Client: The target is a DUF3304 domain-containing protein from Pseudomonas agarici: MNTLKNRGYRLLQAISIGLLITTLVGCGGEEPDKGPATASIIGYNNTEDYIHRFFVDESWGGNVFAYSGGGGIVCCINYPREWRPDLTATVRWSTSASKPNPYKGETWHEKVVPIEPFDELGDLNVHFLPDNQVRLIISPGSPGFPGYRGPDAPVKPNGWPFMISKEDPK

The starting design is a 67-residue minibinder: DDEERELIEALISFIEDIEELIEMFEEAVDNGEDPEEALYRFIIWAAEFILNYIQRLRALRARRRRR

Here is the predicted structure of the unmutated complex.
């Protein structure tokens, strides 16, 4: 057991160092010429189910624990620079019960979802809501910021495990 | 400021996700799963969450430069 834990520690350490090196080569946003805009995908889960994985059209968006989101993004999806009324994307996602084994028993869902009107380019915020509702919001900011026109970020219910800032008003 | 709060909220969400991964690993072992399989799954998922968090930080930094 100690040898296995030590190997896990060294692997995580090496992975972390490698990731830090790759982040140092990151660039600021580049102005695209005339082509589509690019958004990173951010998932927010306002349900009690675990989202094992989700896709917006063909782009993988990651996974999201129940009542969590905003702690990571996945690159990337293209979208038109100007909103139009018929702008939609197909969202596919899989859920499982959060307890006892969230990694088993995936149920797949699919829905064509309108991309809501946007004035500014930004990331694609994907909100999973109760009753299989999904909202797609492109925004330069995040839930809880001025000007954001979508749901607030998920809040873990009272007594949900792994809460760090239960007393924080936001 | 709002940009500081956004960074802090992303960090809190990431830490909470990592803590949930740790509990899943511990519960899997307590429920009789092979500890090596549970550890391997935990490592793969943790690496994924870490990668996505680093990309989140890079995106937030890019927003600050545009402002």
């Amino acid at each position: 057991m100690n040898t296995l834990k030590n190997r896990g520690y060294r692997l995580l350490q090496a992975i972390s160092i490698g990731l830090l090196i790759t982040t140092l080569v990151g660039c600021g946003g580049e102005e695209p010429d005339k082509g589509p805009a690019t958004a990173s995908i951010i998932g927010y889960n306002n349900t009690e189910d675990y989202i094992h994985r989700f896709f917006v059209d063909e782009s993988w968006g990651g996974n999201v624990f129940a009542y969590s989101g905003g702690g990571g993004i996945v690159c990337c999806i293209n979208y038109p620079r100007e909103w139009r009324p018929d702008l939609t994307a197909t969202v596919r996602w899989s859920t499982s019960a959060s307890k006892p084994n969230p990694y088993k028993g995936e149920t797949w869902h699919e829905k064509v979802v309108p991309i809501e009107p946007f004035d500014e380019l930004g990331d694609l915020n994907v909100h999973f809501l109760p009753d299989n509702q999904v909202r797609l919001i492109i925004s330069p900011g995040s839930p809880g910021f001025p000007g954001y026109r979508g749901p607030d970020a998920p809040v873990k219910p009272n007594g949900w495990p792994f809460m760090i800032s239960k007393e924080d008003p936001k | 400021d709002d940009e500081e709060r956004e960074l802090i909220e992303a960090l809190i969400s990431f830490i909470e996700d990592i803590e949930e991964l740790i509990e899943m690993f511990e519960e899997a072992v307590d429920n009789g799963e092979d500890p090596e399989e549970a550890l391997y799954r935990f490592i793969i998922w943790a690496a994924e969450f870490i990668l996505n968090y680093i990309q989140r930080l890079r995106a937030l930094r890019a927003r600050r430069r545009r402002r």

How does it sit?

Consultant: All structures and outcomes here are computed predictions, not measurements. In binder helix 1, Glu6 hydrogen-bonds to target Ser142, Glu16 pairs with target Lys156, and Glu20 lies against target Phe65 and Phe162. In helix 2, Asn52 makes a backbone hydrogen bond with target Ile73, while Arg56 covers the adjoining glycine-rich loop.

Client: With p.Ala10Tyr + p.Glu20Leu, does the binder become less sticky?

Consultant: Yes, far less sticky, by prediction. Ala10 grazes target Gly70 and Gly71, where tyrosine may be too bulky, and leucine removes the charge beside the target's two phenylalanines. No reliable pose emerges, so the cause is uncertain.

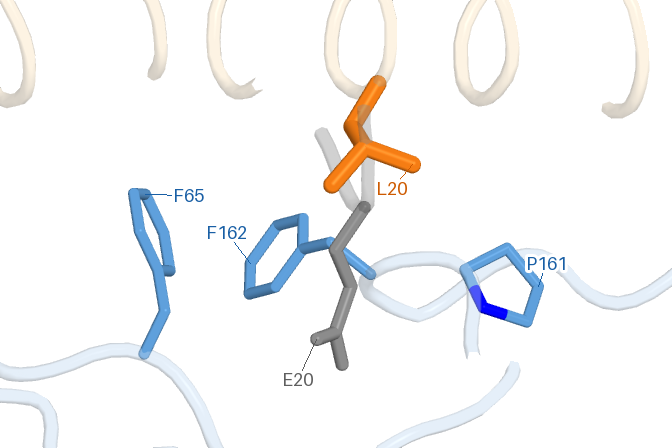
p.Glu20Leu near target Phe65 and Phe162, with the old side chain gray, the new one orange and target residues blue. Throughout, dashed lines are the polar contacts of just the one model drawn; a bond that most other predictions lack is treated as absent in the text.

Client: Does p.Glu23Gln + p.Arg56Glu reduce the binder's hold?

Consultant: Yes, the predicted hold is greatly reduced. Glu23 touches target Phe162, and Arg56 hydrogen-bonds to target Gly70 and Ser142. Glutamate cannot donate those bonds, a plausible reason why this variant cannot be placed reliably.

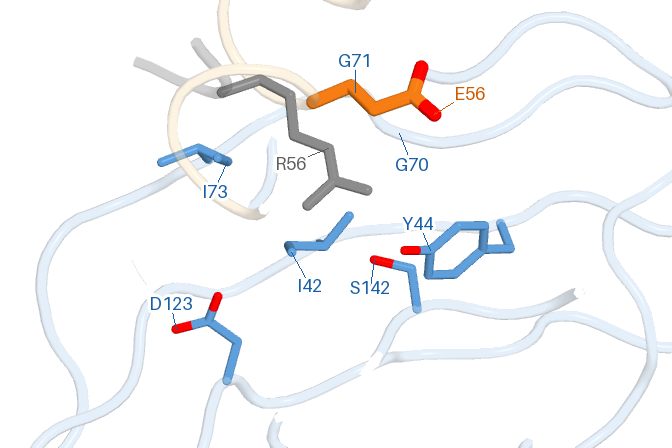
p.Arg56Glu near target Gly70, Ile73 and Ser142.

Client: Would p.Glu19Trp + p.Trp45Phe be expected to raise or lower binding?

Consultant: Raise it, most likely, and both mutations carry forward. Trp19 extends the contact with target Phe162 to Met163 and Ile164. Trp45 rests on target Tyr50, His52 and Tyr103, whereas Phe45 only brushes the first. The added hydrophobic contact may outweigh that loss.

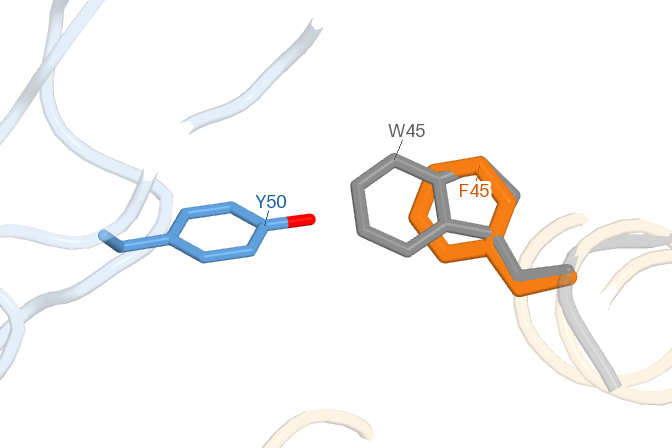
p.Trp45Phe beside target Tyr50, with the old binder overlaid on the new pose.

Client: After p.Asn52Arg + p.Gln55Leu, does the binder attach better?

Consultant: Yes, it is predicted to attach better, and both are kept. In a shifted pose, Arg52 retains the backbone bond, hydrogen-bonds to target Asn63 and reaches target Val74. Leu55, like glutamine, meets target Ile73, but may suit that nonpolar side chain better.

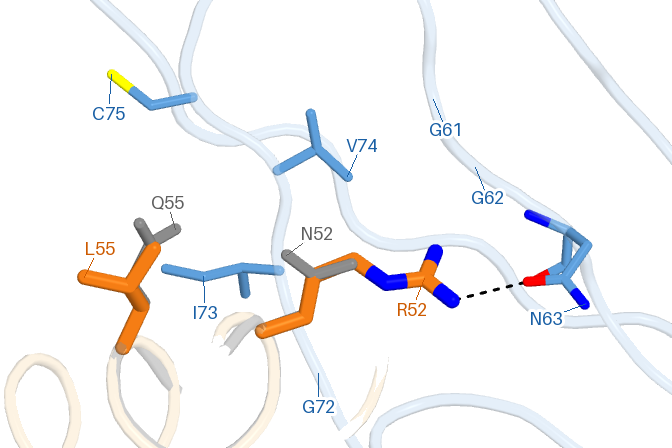
p.Asn52Arg + p.Gln55Leu near target Asn63, Ile73 and Val74.

Client: Does p.Trp19Lys + p.Glu20Asp make it less sticky?

Consultant: Yes, less sticky in the model. Lys19 trades target Phe162 for Ile164. The pose moves, and Asp20 also leaves target Phe162, pairing with target Lys156 as binder Glu16 loses that salt bridge. Uncovering the aromatic ring may be the cost.

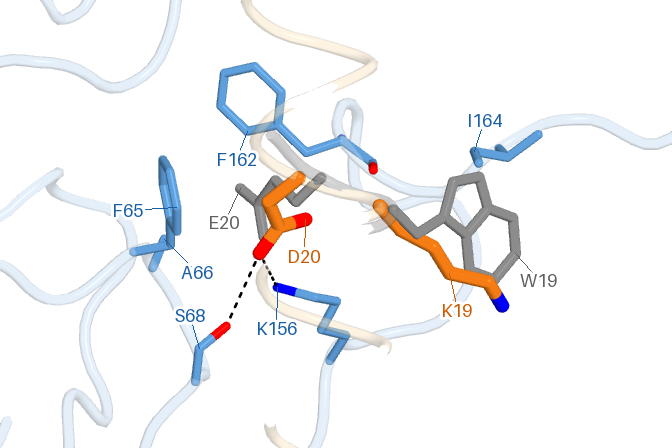
p.Trp19Lys + p.Glu20Asp near target Lys156, Phe162 and Ile164, with the old binder overlaid on the new pose.

Client: Does p.Glu6Leu + p.Glu33Thr loosen the hold?

Consultant: Yes, the computed hold is much weaker. Leu6 keeps target Phe145 but loses the bond to target Ser142, Thr33 gives up a faint touch on target Pro100, and the binder shifts. These contacts hardly explain so large a drop.

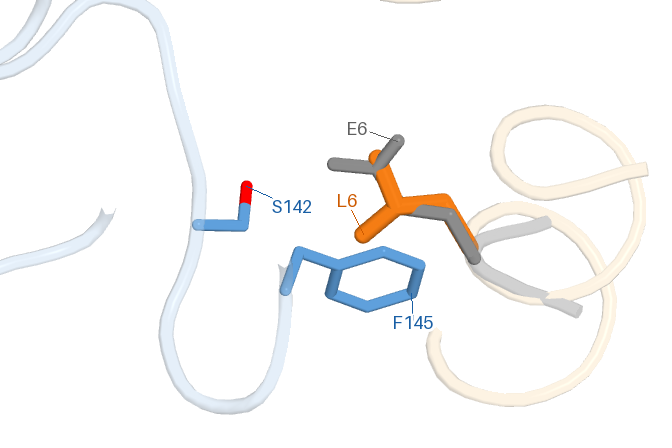
p.Glu6Leu beside target Ser142 and Phe145.

Client: Would p.Glu23Asn + p.Phe45Glu + p.Phe49Met raise or lower predicted binding?

Consultant: Raise it, most likely, making this the best design so far. Asn23 stays on target Phe162, and Met49 keeps target Phe65 while leaving target Asn63. Position 45 exchanges target His52 and Pro102 for a hydrogen bond to target Tyr103, whose hydroxyl suits a carboxylate. Binder Arg41 joins that tyrosine, and Arg52 gains target Trp60 and Gly62. No single mutation can be credited.

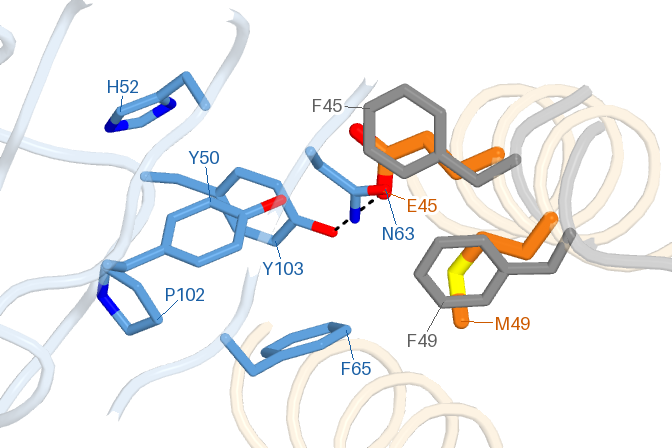
p.Phe45Glu + p.Phe49Met near target Phe65 and Tyr103.

Client: After p.Glu20Tyr + p.Arg41Val + p.Arg52Phe, does it attach better?

Consultant: No, predicted attachment is far poorer, with no dependable pose. Phe52 cannot reproduce arginine's side-chain bonds to target Asn63, Val41 may fall short of target Tyr103, and Tyr20 may fit differently against target Phe65 and Phe162.

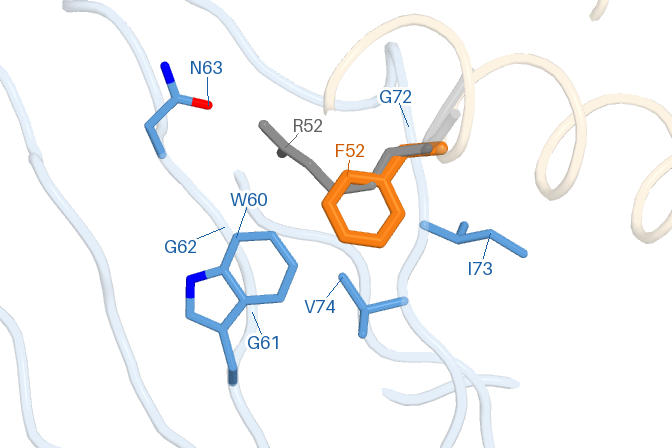
p.Arg52Phe near target Trp60 and Asn63, with the variant overlaid on the earlier pose.

Client: With p.Glu16Ser + p.Ala59Lys, is it less sticky?

Consultant: Yes, it is expected to be less sticky. Ser16 loses the salt bridge to target Lys156 and the contacts along target Phe162 to Ile164. Where Ala59 only skims target Ile73, Lys59 adds bonds to target Ser40 and Asp123, apparently without compensating.

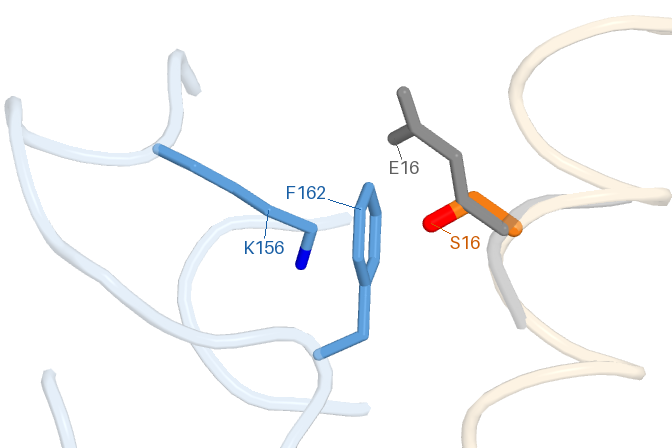
p.Glu16Ser near target Lys156 and Phe162, with the old binder overlaid on the new pose.

Client: Does p.Glu20Arg + p.Met49Glu + p.Arg63Phe reduce the hold?

Consultant: Yes, the modelled hold falls sharply. Arg20 keeps both target phenylalanines but reverses the charge. Glu49 leaves target Phe65 to bond with target Asn63, and Phe63 loses the bond to target Pro140. Any of these could contribute.

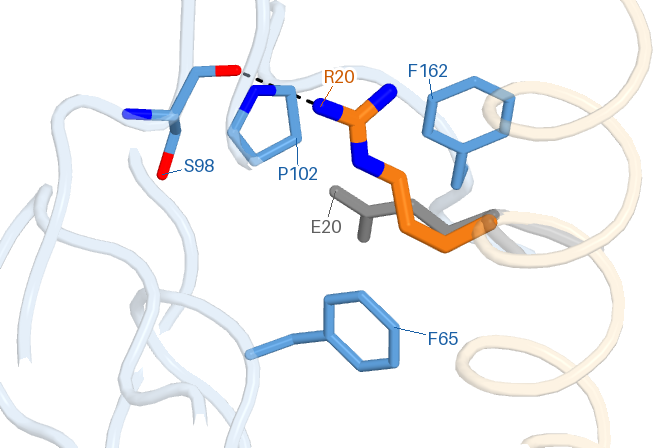
p.Glu20Arg near target Phe65, Ser98 and Phe162, with the old binder overlaid on the new pose.

Client: Would p.Glu20Asp + p.Leu21Asn be expected to raise or lower binding?

Consultant: Lower it, most likely. Both positions still touch target Phe65, but the shorter Asp20 again leaves target Phe162 and takes target Lys156 from binder Glu16 as the pose shifts. The repetition suggests that length matters alongside charge.

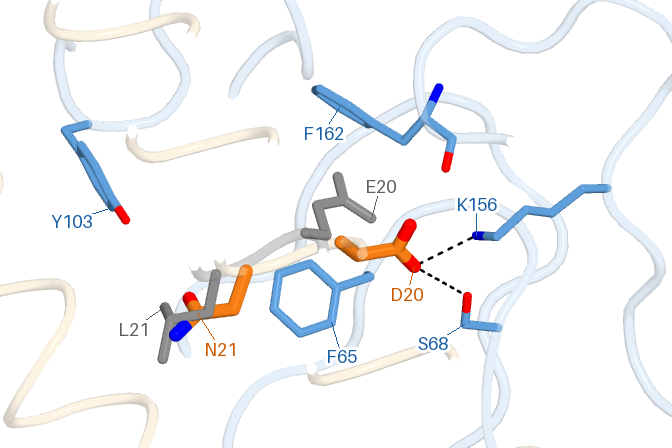
p.Glu20Asp + p.Leu21Asn near target Phe65, Ser68 and Lys156.

Client: After p.Leu21Asn + p.Tyr53His, does it attach better?

Consultant: No, it is predicted to attach far less well. His53 turns a light touch on target Gly71 into a hydrogen bond, but binder Ser13 and Asp17 lose theirs to target Gly69 and Ser68. Polar Asn21 remains on target Phe65 and probably suits that ring less than leucine.

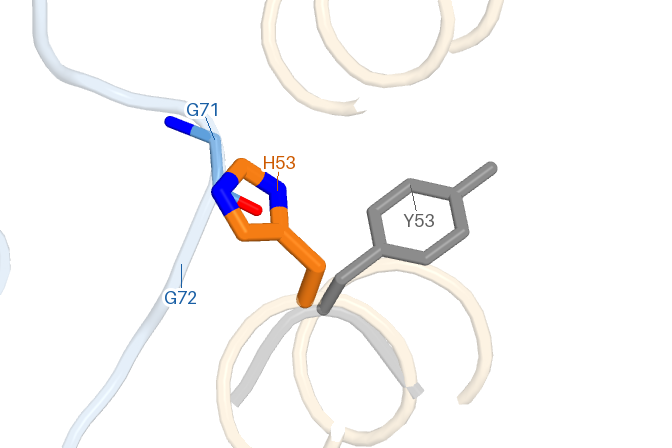
p.Tyr53His beside target Gly71 and Gly72, with the old binder overlaid on the new pose.

Client: Does p.Glu16Phe + p.Glu45Tyr + p.Arg52Gln make it less sticky?

Consultant: Yes, much less sticky, as modelled. The binder shifts, and the mutated positions lose their polar links to target Lys156, Tyr103 and Asn63, respectively. The losses may add up.

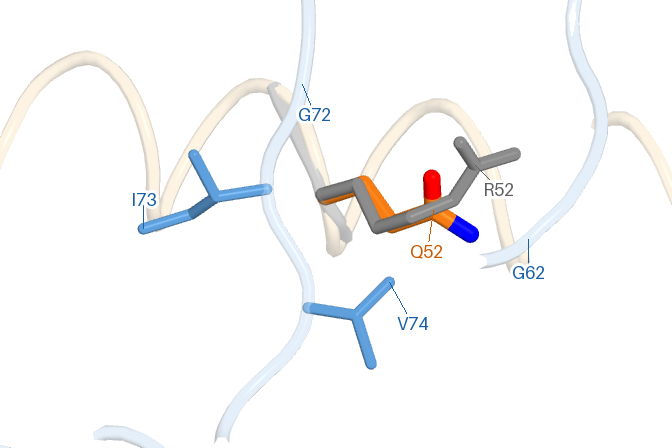
p.Arg52Gln near target Gly72, Ile73 and Val74, with the old binder overlaid on the new pose.

Client: Does p.Glu6Arg + p.Met24Lys weaken the hold?

Consultant: Yes, the predicted hold is reduced. Arg6 loses the bonds to target Ser142. Lys24 keeps methionine's neighbours, target Tyr50, Phe65, Pro102 and Tyr103, but a charge is probably costly in that largely nonpolar patch.

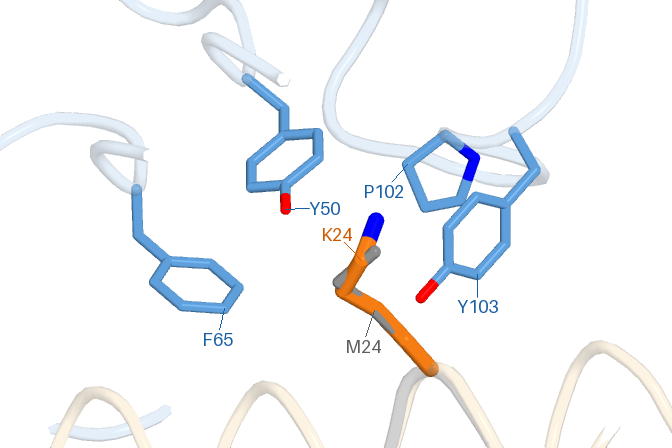
p.Met24Lys among target Tyr50, Phe65, Pro102 and Tyr103, with the old binder overlaid on the new pose.

Client: Would p.Phe14Ser + p.Arg41Met raise or lower expected binding?

Consultant: Lower it greatly, most likely. Position 14 still grazes target Gly71 and position 41 still meets target Tyr103, so these contacts explain little. Removing Phe14 may disturb the binder's own packing.

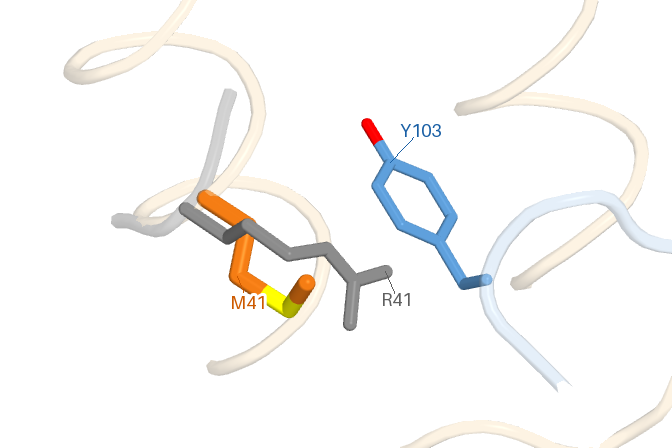
p.Arg41Met beside target Tyr103.

Client: After p.Glu6Phe + p.Glu20Tyr + p.Tyr53Leu, does it attach better?

Consultant: No, computed attachment is far worse. Phe6 lies on target Gly144 and Phe145 without glutamate's bonds to target Ser142, while Tyr20 and Leu53 keep their predecessors' contacts. Placing rings beside the target's rings is apparently not enough.

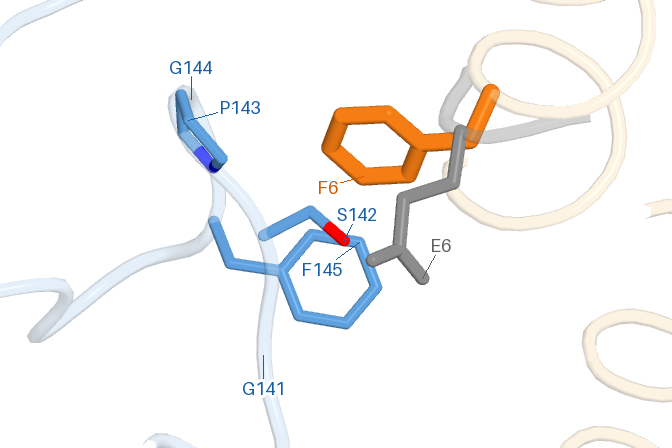
p.Glu6Phe near target Ser142, Gly144 and Phe145.

Client: With p.Glu6Leu + p.Arg52Asn, does it become less sticky?

Consultant: No, it is predicted to be about equally sticky, so the best design so far stands. Leu6 still touches target Ser142 without bonding. Asn52 loses target Trp60 and Asn63 but keeps the backbone bond to target Ile73. The lost bonds therefore seem dispensable here, which cautions against blaming them alone for earlier drops.

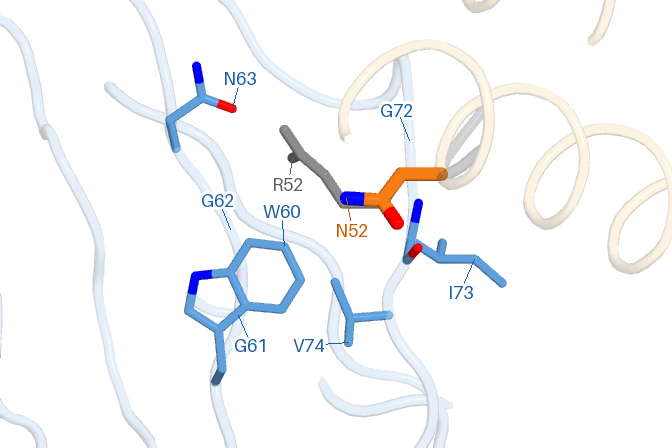
p.Arg52Asn near target Trp60, Asn63 and Ile73.

Client: Which design is best overall?

Consultant: The one carrying p.Glu19Trp + p.Glu23Asn + p.Trp45Glu + p.Phe49Met + p.Asn52Arg + p.Gln55Leu, predicted to bind far better than the start: DDEERELIEALISFIEDIWELINMFEEAVDNGEDPEEALYRFIIEAAEMILRYILRLRALRARRRRR

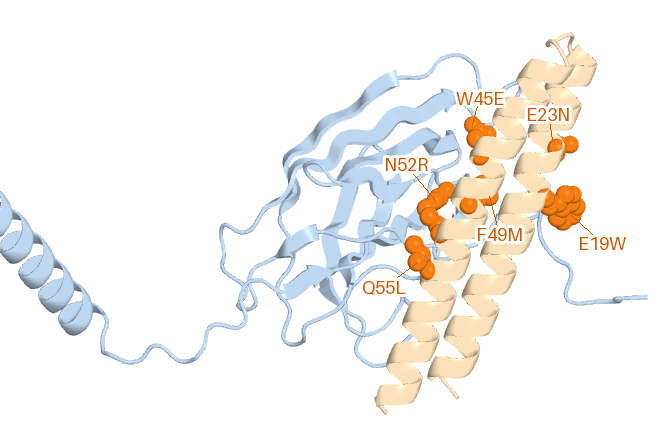
The final complex, with the target pale blue, the binder pale orange and side chains that differ from the start as orange spheres.

Client: What does this target want from a binder?

Consultant: Every variant combines mutations, so individual preferences are inferences. On helix 1, the predictions favor Glu16 pairing with target Lys156, Trp19 covering target Phe162, Glu20 spanning target Phe65 and Phe162, and nonpolar Leu21 and Met24 around target Phe65.

On helix 2, they favor Arg41 and Glu45 at target Tyr103, Met49 on target Phe65, Leu55 on target Ile73, and Arg56 donating a hydrogen bond to the glycine-rich loop. Position 52 pairs its backbone with target Ile73. Arginine reaches furthest there, though asparagine does about as well alongside Leu6.

They disfavor replacing binder Glu16 or Glu20, even with aspartate at 20, reversing the charge at 56, and putting polar side chains at 21 or 24. A new hydrogen bond or aromatic ring does not reliably repay the loss of these contacts.